User: The target is D-alanine--poly(phosphoribitol) ligase subunit 2 from Cyanophyceae.

Target sequence: MTAEEIKPKIYSVVLSILPNTTEDQIADDSDIFALGLDSVNAMNLIFQLQDEFGVQFDMGEINLDNFRTVANIEELLKSKQSA

Starting antibody Fv: VH: EVQLQESGPSLVKPSQTLSLTCSVTGDSSGILYVSWIRKFPGNKLEYMGYILYSGGPGYHPSLKSRISITRDTSKNQYYLQLNSVTTEDTATYYCASSGLDVWGAGTTVTVSS VL: DIVLTQSPATLSVTPGDSVSLSCRASQSVDKLLHWYQQKSHESPRLLIKYADQLASGIPSRFSGSGSGTDFTLSINSVETEDFGMYFCQQDKSNLFTFGGGTKLEIK

Computed backbone of the complex, before any changes:
């Protein structure tokens, strides 16, 4: 999967989990948890990202730092695909 | 901000079950799993296991036959149960949030006759 | 199990000295290696995450480096509040492990 394909897929997953958030309310640096992502939906986001990108996250990667923003998620996914 | 606090007995007899509670207060929206860690006399730290917010636990292999980690999301509480304790289970027990960045104050449990 | 070996076991220094603490992993943990400080009667405090990122609220005299199997925590100009235990921890595997610790004490 190319770097240009990663970000649109991330937005698609995030917007599907946050149904009260529109495309114009979220940017790469928007705090997804401040937009209403709770722990239940955060785990759902993580599982959907693993499915969409065919990756498995290590437990050390499952934390707020890596999943707070689209930019954080993109950086993590890029690191998983190049490893 | 989030706070974690351990509670439970300070003294348990050998062969009994140790039961501890981790109570989470404050902003818990970023908690993705809760971990249990213990520190033995002599400053050795052992990771005991975790429970995902979705409910799946994982355990240290040496404890797998006698440990149970559970949760009640309505009470924002997480539970550690350790069966058949011995004096070697004497330790300070901690719960910690995802990434082990916020720890409870710890509760010291002595296993003694 | 991924074994983390810390050295030295004890490091005696005078305030103002600069020191380095070593953590060596038995297999690669990439950058999933974290450093904690624990003072007497306190819970562990996260200092460095992901080998080299300073945790929130931690003074800049602390720094970390390394990747793979060899990691270093550095304290530039030790202050009196820095004395205590230092642990490394890996979370590359679901079986998180800690190093045996380094005690930083006043000479």
């Amino acid at each position: 999967m190319t770097a240009e394909e990663i970000k649109p897929k991330i937005y698609s997953v995030v917007l599907s989990i946050l149904p009260n958030t529109t495309e114009d309310q979220i940017a790469d640096d928007s705090d997804i948890f401040a937009l209403g992502l709770d722990s239940v939906n955060a785990m759902n986001l993580i599982f959907q990202l693993q499915d969409e990108f065919g990756v498995q996250f290590d437990m050390g990667e499952i934390n707020l730092d890596n999943f707070r923003t689209v930019a954080n998620i993109e950086e993590l996914l890029k690191s998983k695909q190049s490893a | 901000e989030v706070q974690l606090q351990e509670s439970g007995p300070s003294l348990v007899k050998p062969s009994q079950t140790l039961s501890l509670t981790c109570s989470v207060t404050g902003d818990s929206s970023g908690i993705l799993y809760v971990s249990w860690i213990r520190k033995f006399p002599g400053n050795k730290l052992e990771y005991m296991g975790y429970i995902l917010y979705s409910g799946g636990p994982g355990y240290h292999p040496s404890l797998k036959s006698r440990i149970s980690i559970t949760r009640d999301t309505s009470k924002n509480q997480y539970y550690l149960q350790l069966n058949s304790v011995t004096t070697e289970d004497t330790a300070t027990y901690y719960c910690a949030s995802s990434g082990l960045d916020v720890w409870g104050a710890g509760t010291t449990v002595t296993v003694s006759s | 199990d991924i074994v983390l070996t810390q050295s030295p076991a004890t490091l005696s220094v005078t305030p103002g000295d600069s020191v380095s603490l070593s953590c060596r992993a038995s297999q690669s943990v990439d950058k999933l290696l974290h450093w904690y400080q624990q003072k007497s009667h306190e819970s562990p405090r996260l200092l460095i995450k992901y080998a080299d990122q300073l945790a929130s609220g931690i003074p800049s005299r602390f720094s970390g480096s390394g990747s793979g199997t060899d990691f270093t925590l550095s304290i530039n100009s030790v202050e009196t509040e820095d004395f205590g235990m230092y642990f490394c921890q890996q979370d590359k595997s679901n079986l998180f492990t800690f190093g045996g610790g380094t005690k930083l004490e006043i000479k």

Reply: The structures and binding effects described here, however plausible, are computed rather than measured.

User: Number each chain sequentially, with H: and L: marking the binder's heavy and light chains and target residues unprefixed. Does serine in place of L:Asp91 hurt binding?

Reply: Yes, it is predicted to hurt. The aspartate, in CDR-L3, rests against Gly60, and their backbones share a hydrogen bond. With serine, no reliable pose emerges, so the contacts cannot say why. The starting design remains the running best.

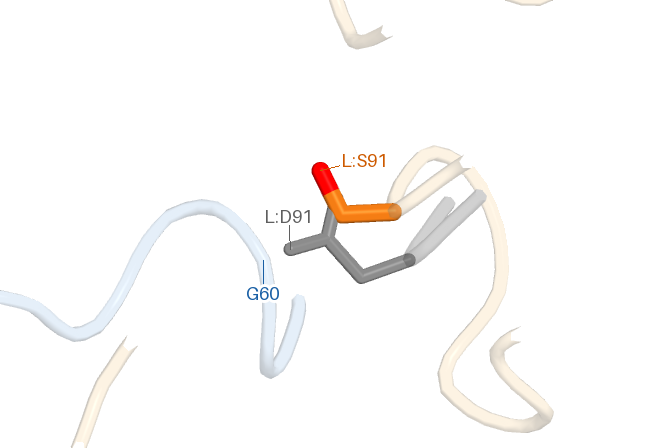
Serine (orange) in place of L:Asp91 (gray), with the target's Gly60 (blue). In every panel, a dashed line is a polar contact in that particular model; some don't hold up in repeat predictions, and the text doesn't count them.

User: Were the binder to carry glutamine in place of H:Gly99, how would it fare?

Reply: Likely on par with the running best. This CDR-H3 glycine has no stable contact. Glutamine reaches Asn63, but L:Asn94 loses touch with Met59, perhaps offsetting the gain. The substitution is not kept.

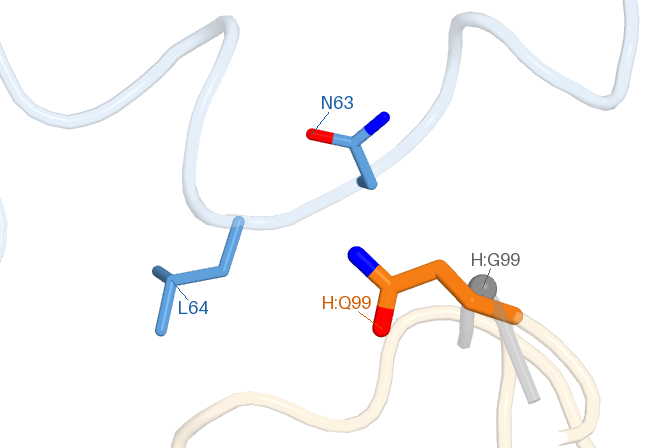
Glutamine in place of H:Gly99, with Asn63 and Leu64.

User: Do tryptophan in place of H:Leu32, serine in place of H:Tyr53 and histidine in place of L:Lys92 together undermine the running best?

Reply: Yes, the prediction is that they do. The leucine lies against Met43, Ile62 and Asn63, the tyrosine covers Ser39 and Val40, and the lysine forms a salt bridge with Asp58. The variant has no dependable pose and is dropped. Crowding or a lost charge pair could be responsible, but no single substitution can be blamed.

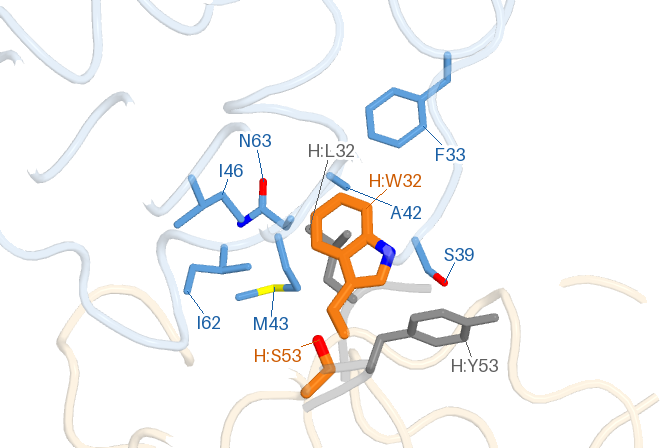
Tryptophan in place of H:Leu32 and serine in place of H:Tyr53, with Ser39, Met43, Ile62 and Asn63.

User: With alanine in place of H:Tyr53, would the binder hold on more firmly?

Reply: Yes, more firmly, as modelled. In CDR-H2, alanine still touches Ser39 while giving up Val40. The contacts don't explain the gain, though the bulky ring may fit poorly against this helix. This variant becomes the running best.

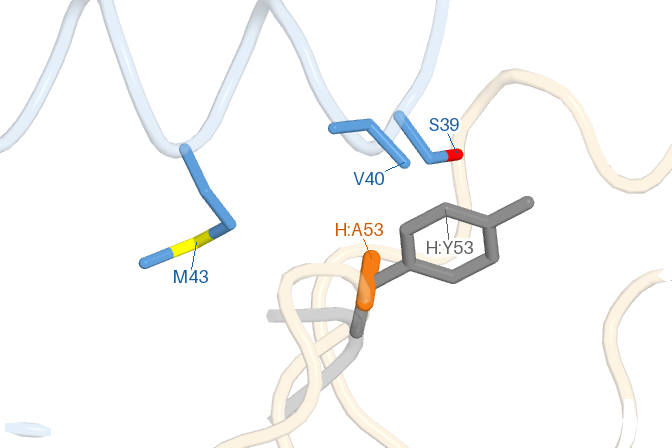
Alanine in place of H:Tyr53, with Ser39, Val40 and Met43.

User: Is the variant with phenylalanine in place of H:Leu52 a weaker or stronger partner?

Reply: Stronger, the predictions suggest. Phenylalanine keeps leucine's contacts with Met43 and Met59 and adds Phe47, probably filling this hydrophobic patch better. Elsewhere, H:Ser54 shifts from Met43 to Val40, H:Leu32 leaves Phe33, L:Leu32 meets Gly60, and L:Asp30 comes near the similarly charged Asp58. The substitution is carried forward.

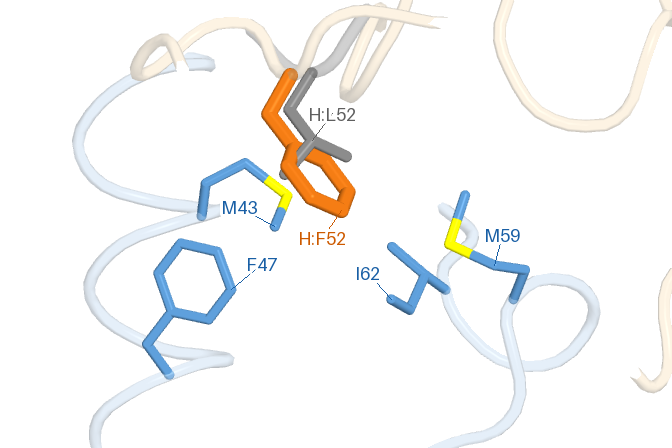
Phenylalanine in place of H:Leu52, with Met43, Phe47, Met59 and Ile62.

User: Does glutamate in place of L:Asp91 weaken binding?

Reply: Yes, predicted binding falls sharply. Glutamate still touches Gly60, but the backbone hydrogen bond disappears, and L:Leu32 loses Asp58 and Gly60. Since the charge is unchanged, the extra length probably disturbs the fit against this target loop. Aspartate stays.

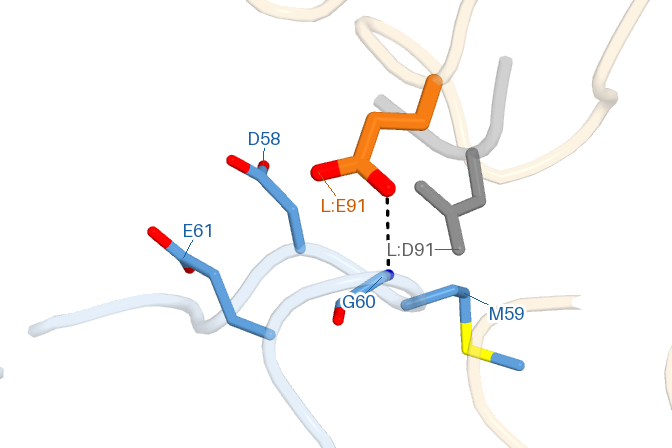
Glutamate in place of L:Asp91, with Asp58, Met59, Gly60 and Glu61.

User: On the current running best, does serine in place of L:Asp91 hurt?

Reply: Yes, it is expected to hurt binding badly. Serine only grazes Gly60 and lacks the backbone hydrogen bond, while L:Leu32 slips off Gly60 and L:Lys92 no longer rests on Asp58. Aspartate, which is retained, may help position the surrounding backbone.

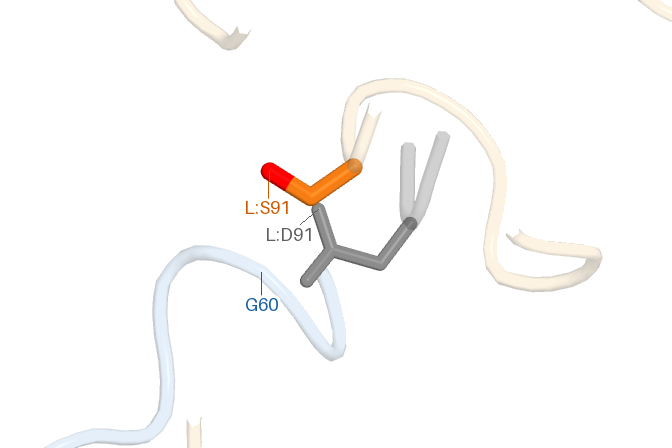
Serine in place of L:Asp91, with Gly60.

User: How would the binder fare with valine in place of L:Tyr50?

Reply: Likely worse than the running best. This CDR-L2 tyrosine hydrogen-bonds to Asn63 and the backbone of Gly60. Valine, short and without a hydroxyl, makes no lasting contact, which probably accounts for the loss. Tyrosine stays.

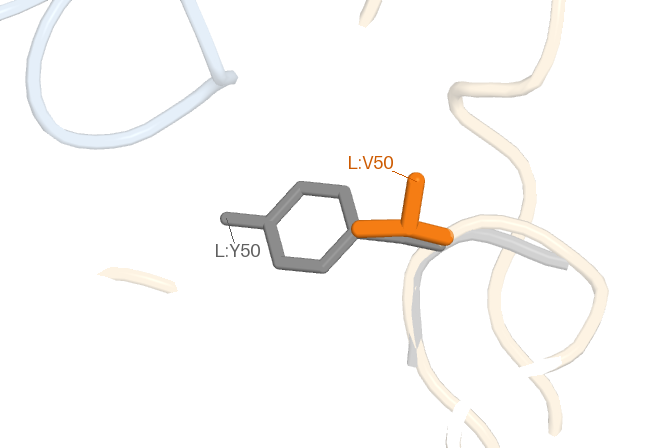
Valine in place of L:Tyr50, with the earlier binder laid onto the new pose.

User: Do leucine in place of H:Ser29, glutamine in place of H:Gly99 and glycine in place of L:Ser93 undermine what the running best does well?

Reply: No, they are predicted to build on it. Leucine, in CDR-H1, preserves the backbone hydrogen bond to Ser39 and adds contacts with Phe33 and Asp38. Glutamine reaches Asn63. Where L:Ser93 merely brushes Met59, glycine's backbone hydrogen-bonds to Asp58 and to Met59's backbone, perhaps because glycine allows conformations that serine resists. All three are carried forward, though this variant cannot apportion the credit.

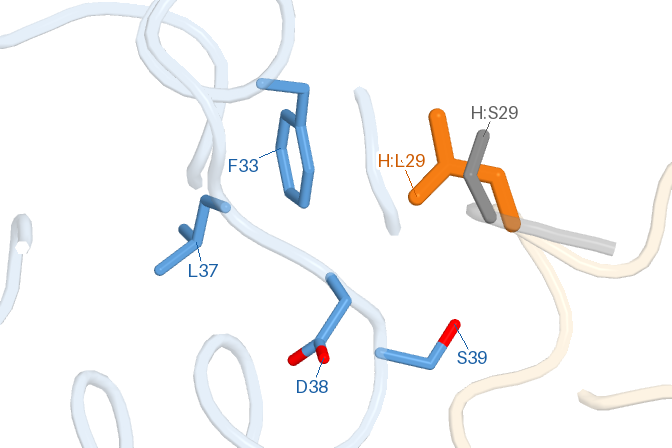
Leucine in place of H:Ser29, with Phe33, Leu37, Asp38 and Ser39.

User: Does valine in place of H:Tyr33 weaken binding?

Reply: Yes, as computed, it does. This CDR-H1 tyrosine lies against Met59 and Ile62 and hydrogen-bonds to Met59's backbone. Valine keeps only the nonpolar contact with Met59. New contacts from H:Phe52 to Ile62 and from L:Asp91 to Met59 apparently fail to compensate, so tyrosine remains.

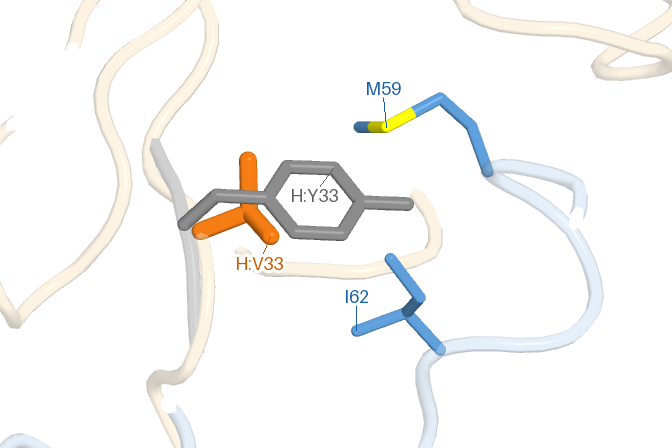
Valine in place of H:Tyr33, with Met59 and Ile62.

User: With serine back in place of H:Leu29, would the binder hold on more firmly?

Reply: No, its predicted hold is about as firm as before. The contacts with Phe33 and Asp38 go, while the backbone bond to Ser39 survives. Leucine stays, but seems to add little. Since H:Gln99 alone makes little difference on the starting design, L:Gly93 plausibly drives their joint gain, though it is not tested alone.

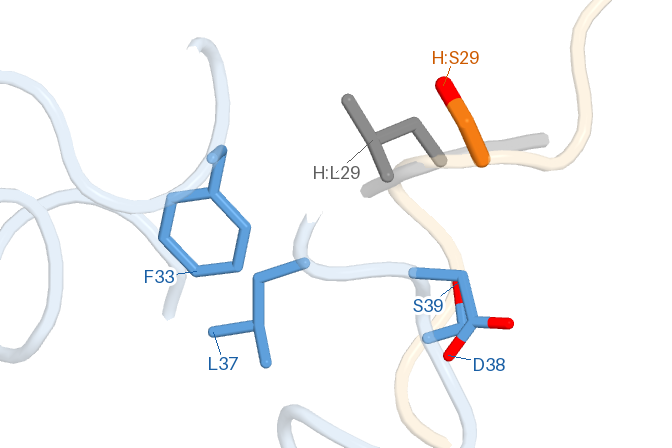
Serine in place of H:Leu29, with Phe33, Leu37, Asp38 and Ser39.

User: Is the variant with valine in place of H:Ile31, aspartate in place of H:Tyr33 and isoleucine in place of L:Leu32 a weaker or stronger partner?

Reply: Far weaker, by prediction. In the running best, H:Ile31 bonds through its backbone to Ser39, H:Tyr33 engages Met59 and Ile62, and L:Leu32 touches Asp58 and Gly60. The variant yields no trustworthy pose and is set aside. A charge beside nonpolar Met59 and Ile62 could be costly, but the three effects cannot be separated.

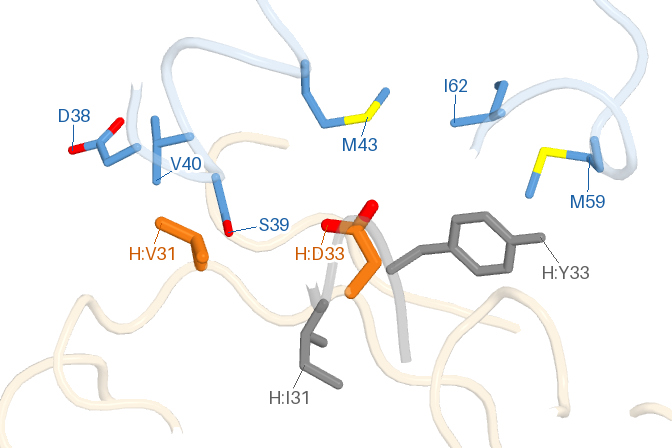
Valine in place of H:Ile31 and aspartate in place of H:Tyr33, laid onto the earlier pose, with Ser39, Met43, Met59 and Ile62.

User: Does threonine in place of H:Ser54 hurt binding?

Reply: No, modelled binding is essentially unchanged. This CDR-H2 serine touches Val40, and threonine, with its extra methyl, also reaches Met43 and Phe47. However, H:Ile31 loses its backbone bond to Ser39, possibly cancelling the benefit. Serine stays.

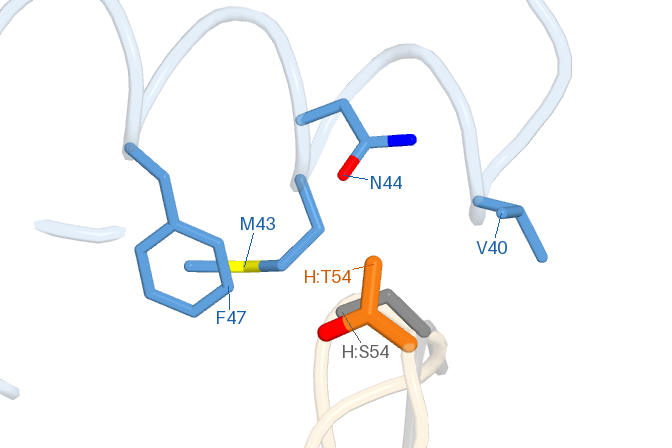
Threonine in place of H:Ser54, with Val40, Met43, Asn44 and Phe47.

User: Were the binder to carry tryptophan in place of H:Val34, threonine in place of H:Ser54 and serine in place of L:Asp91, how would it fare?

Reply: Likely on par with the running best. Neither residue at H:34 has a steady hold on the target, and threonine adds Phe47 to Val40. Serine loses aspartate's packing against Gly60 but here keeps the backbone hydrogen bond, which may be why it is tolerated. A backbone bond to Ser39 passes from H:Leu29 to H:Gly30, H:Gln99 bonds to Ile62's backbone, and L:Leu32 gains Glu61. Which change accommodates the serine is unclear, and none of the three is kept.

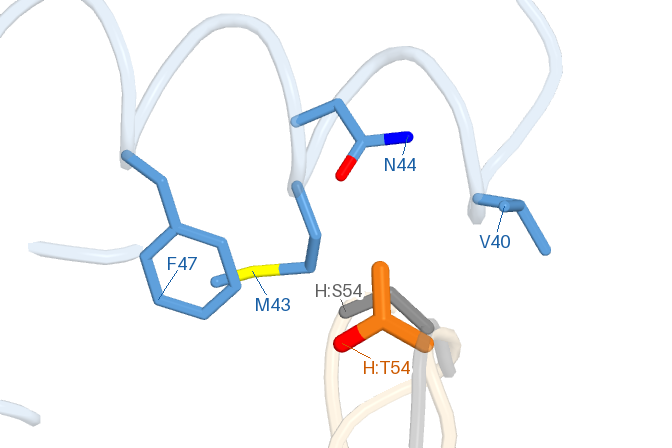
Threonine in place of H:Ser54 in the combined variant, with Val40, Met43, Asn44 and Phe47.

User: Does tryptophan in place of H:Leu29 undermine the running best?

Reply: No, it is predicted to keep pace. Tryptophan retains Phe33 and trades Asp38 for Leu64, while H:Phe52 gains Ile62. Both this position and H:Ser28 lose their backbone bonds to Ser39, so new packing may balance lost hydrogen bonding. Leucine stays.

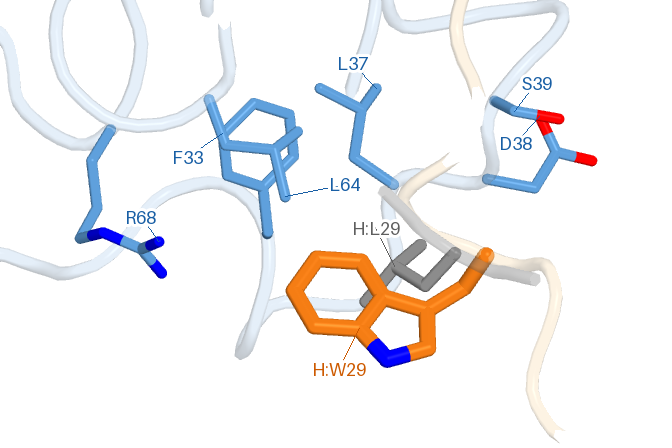
Tryptophan in place of H:Leu29, with Phe33, Asp38, Ser39 and Leu64.

User: Which design is best overall?

Reply: The one carrying H:Leu29, H:Phe52, H:Ala53, H:Gln99 and L:Gly93. It is predicted to bind far better than the start, with a confidently modelled interface.

Final design: VH: EVQLQESGPSLVKPSQTLSLTCSVTGDSLGILYVSWIRKFPGNKLEYMGYIFASGGPGYHPSLKSRISITRDTSKNQYYLQLNSVTTEDTATYYCASSQLDVWGAGTTVTVSS VL: DIVLTQSPATLSVTPGDSVSLSCRASQSVDKLLHWYQQKSHESPRLLIKYADQLASGIPSRFSGSGSGTDFTLSINSVETEDFGMYFCQQDKGNLFTFGGGTKLEIK

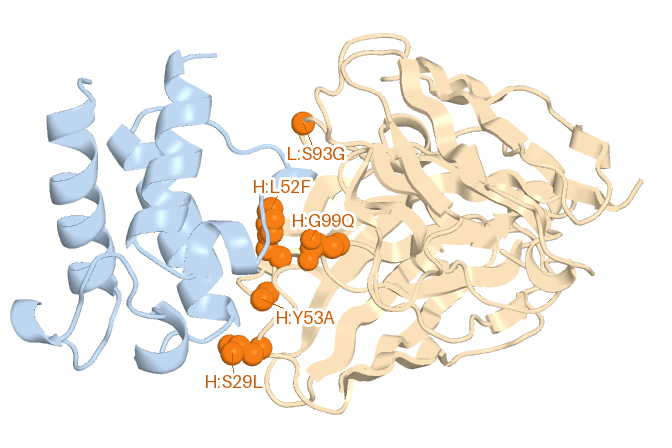
The final complex, with the target pale blue, the binder pale orange and side chains that differ from the start as orange spheres.

User: What does this target want from a binder?

Reply: The predictions favor hydrophobic and aromatic side chains over Met43, Phe47, Met59 and Ile62, notably phenylalanine at H:52 beside a small residue at H:53. H:Leu32, H:Tyr50 and L:Phe96 also line this patch, though none is tested alone. Tyrosines at H:33 and L:50 are preferred to valines, probably because they reach the target's backbone with hydrogen bonds.

They also favor a close backbone fit between CDR-L3 and Asp58 through Gly60, with aspartate at L:91, probably glycine at L:93, and L:Lys92 pairing with Asp58. CDR-H1 meets Ser39 through its backbone, and extra bulk at H:29 or H:54 brings no clear gain.

The predictions argue against shortening the tyrosines at H:33 and L:50, and against glutamate at L:91. Serine there is risky, tolerated only in a variant where the backbone bond to Gly60 survives.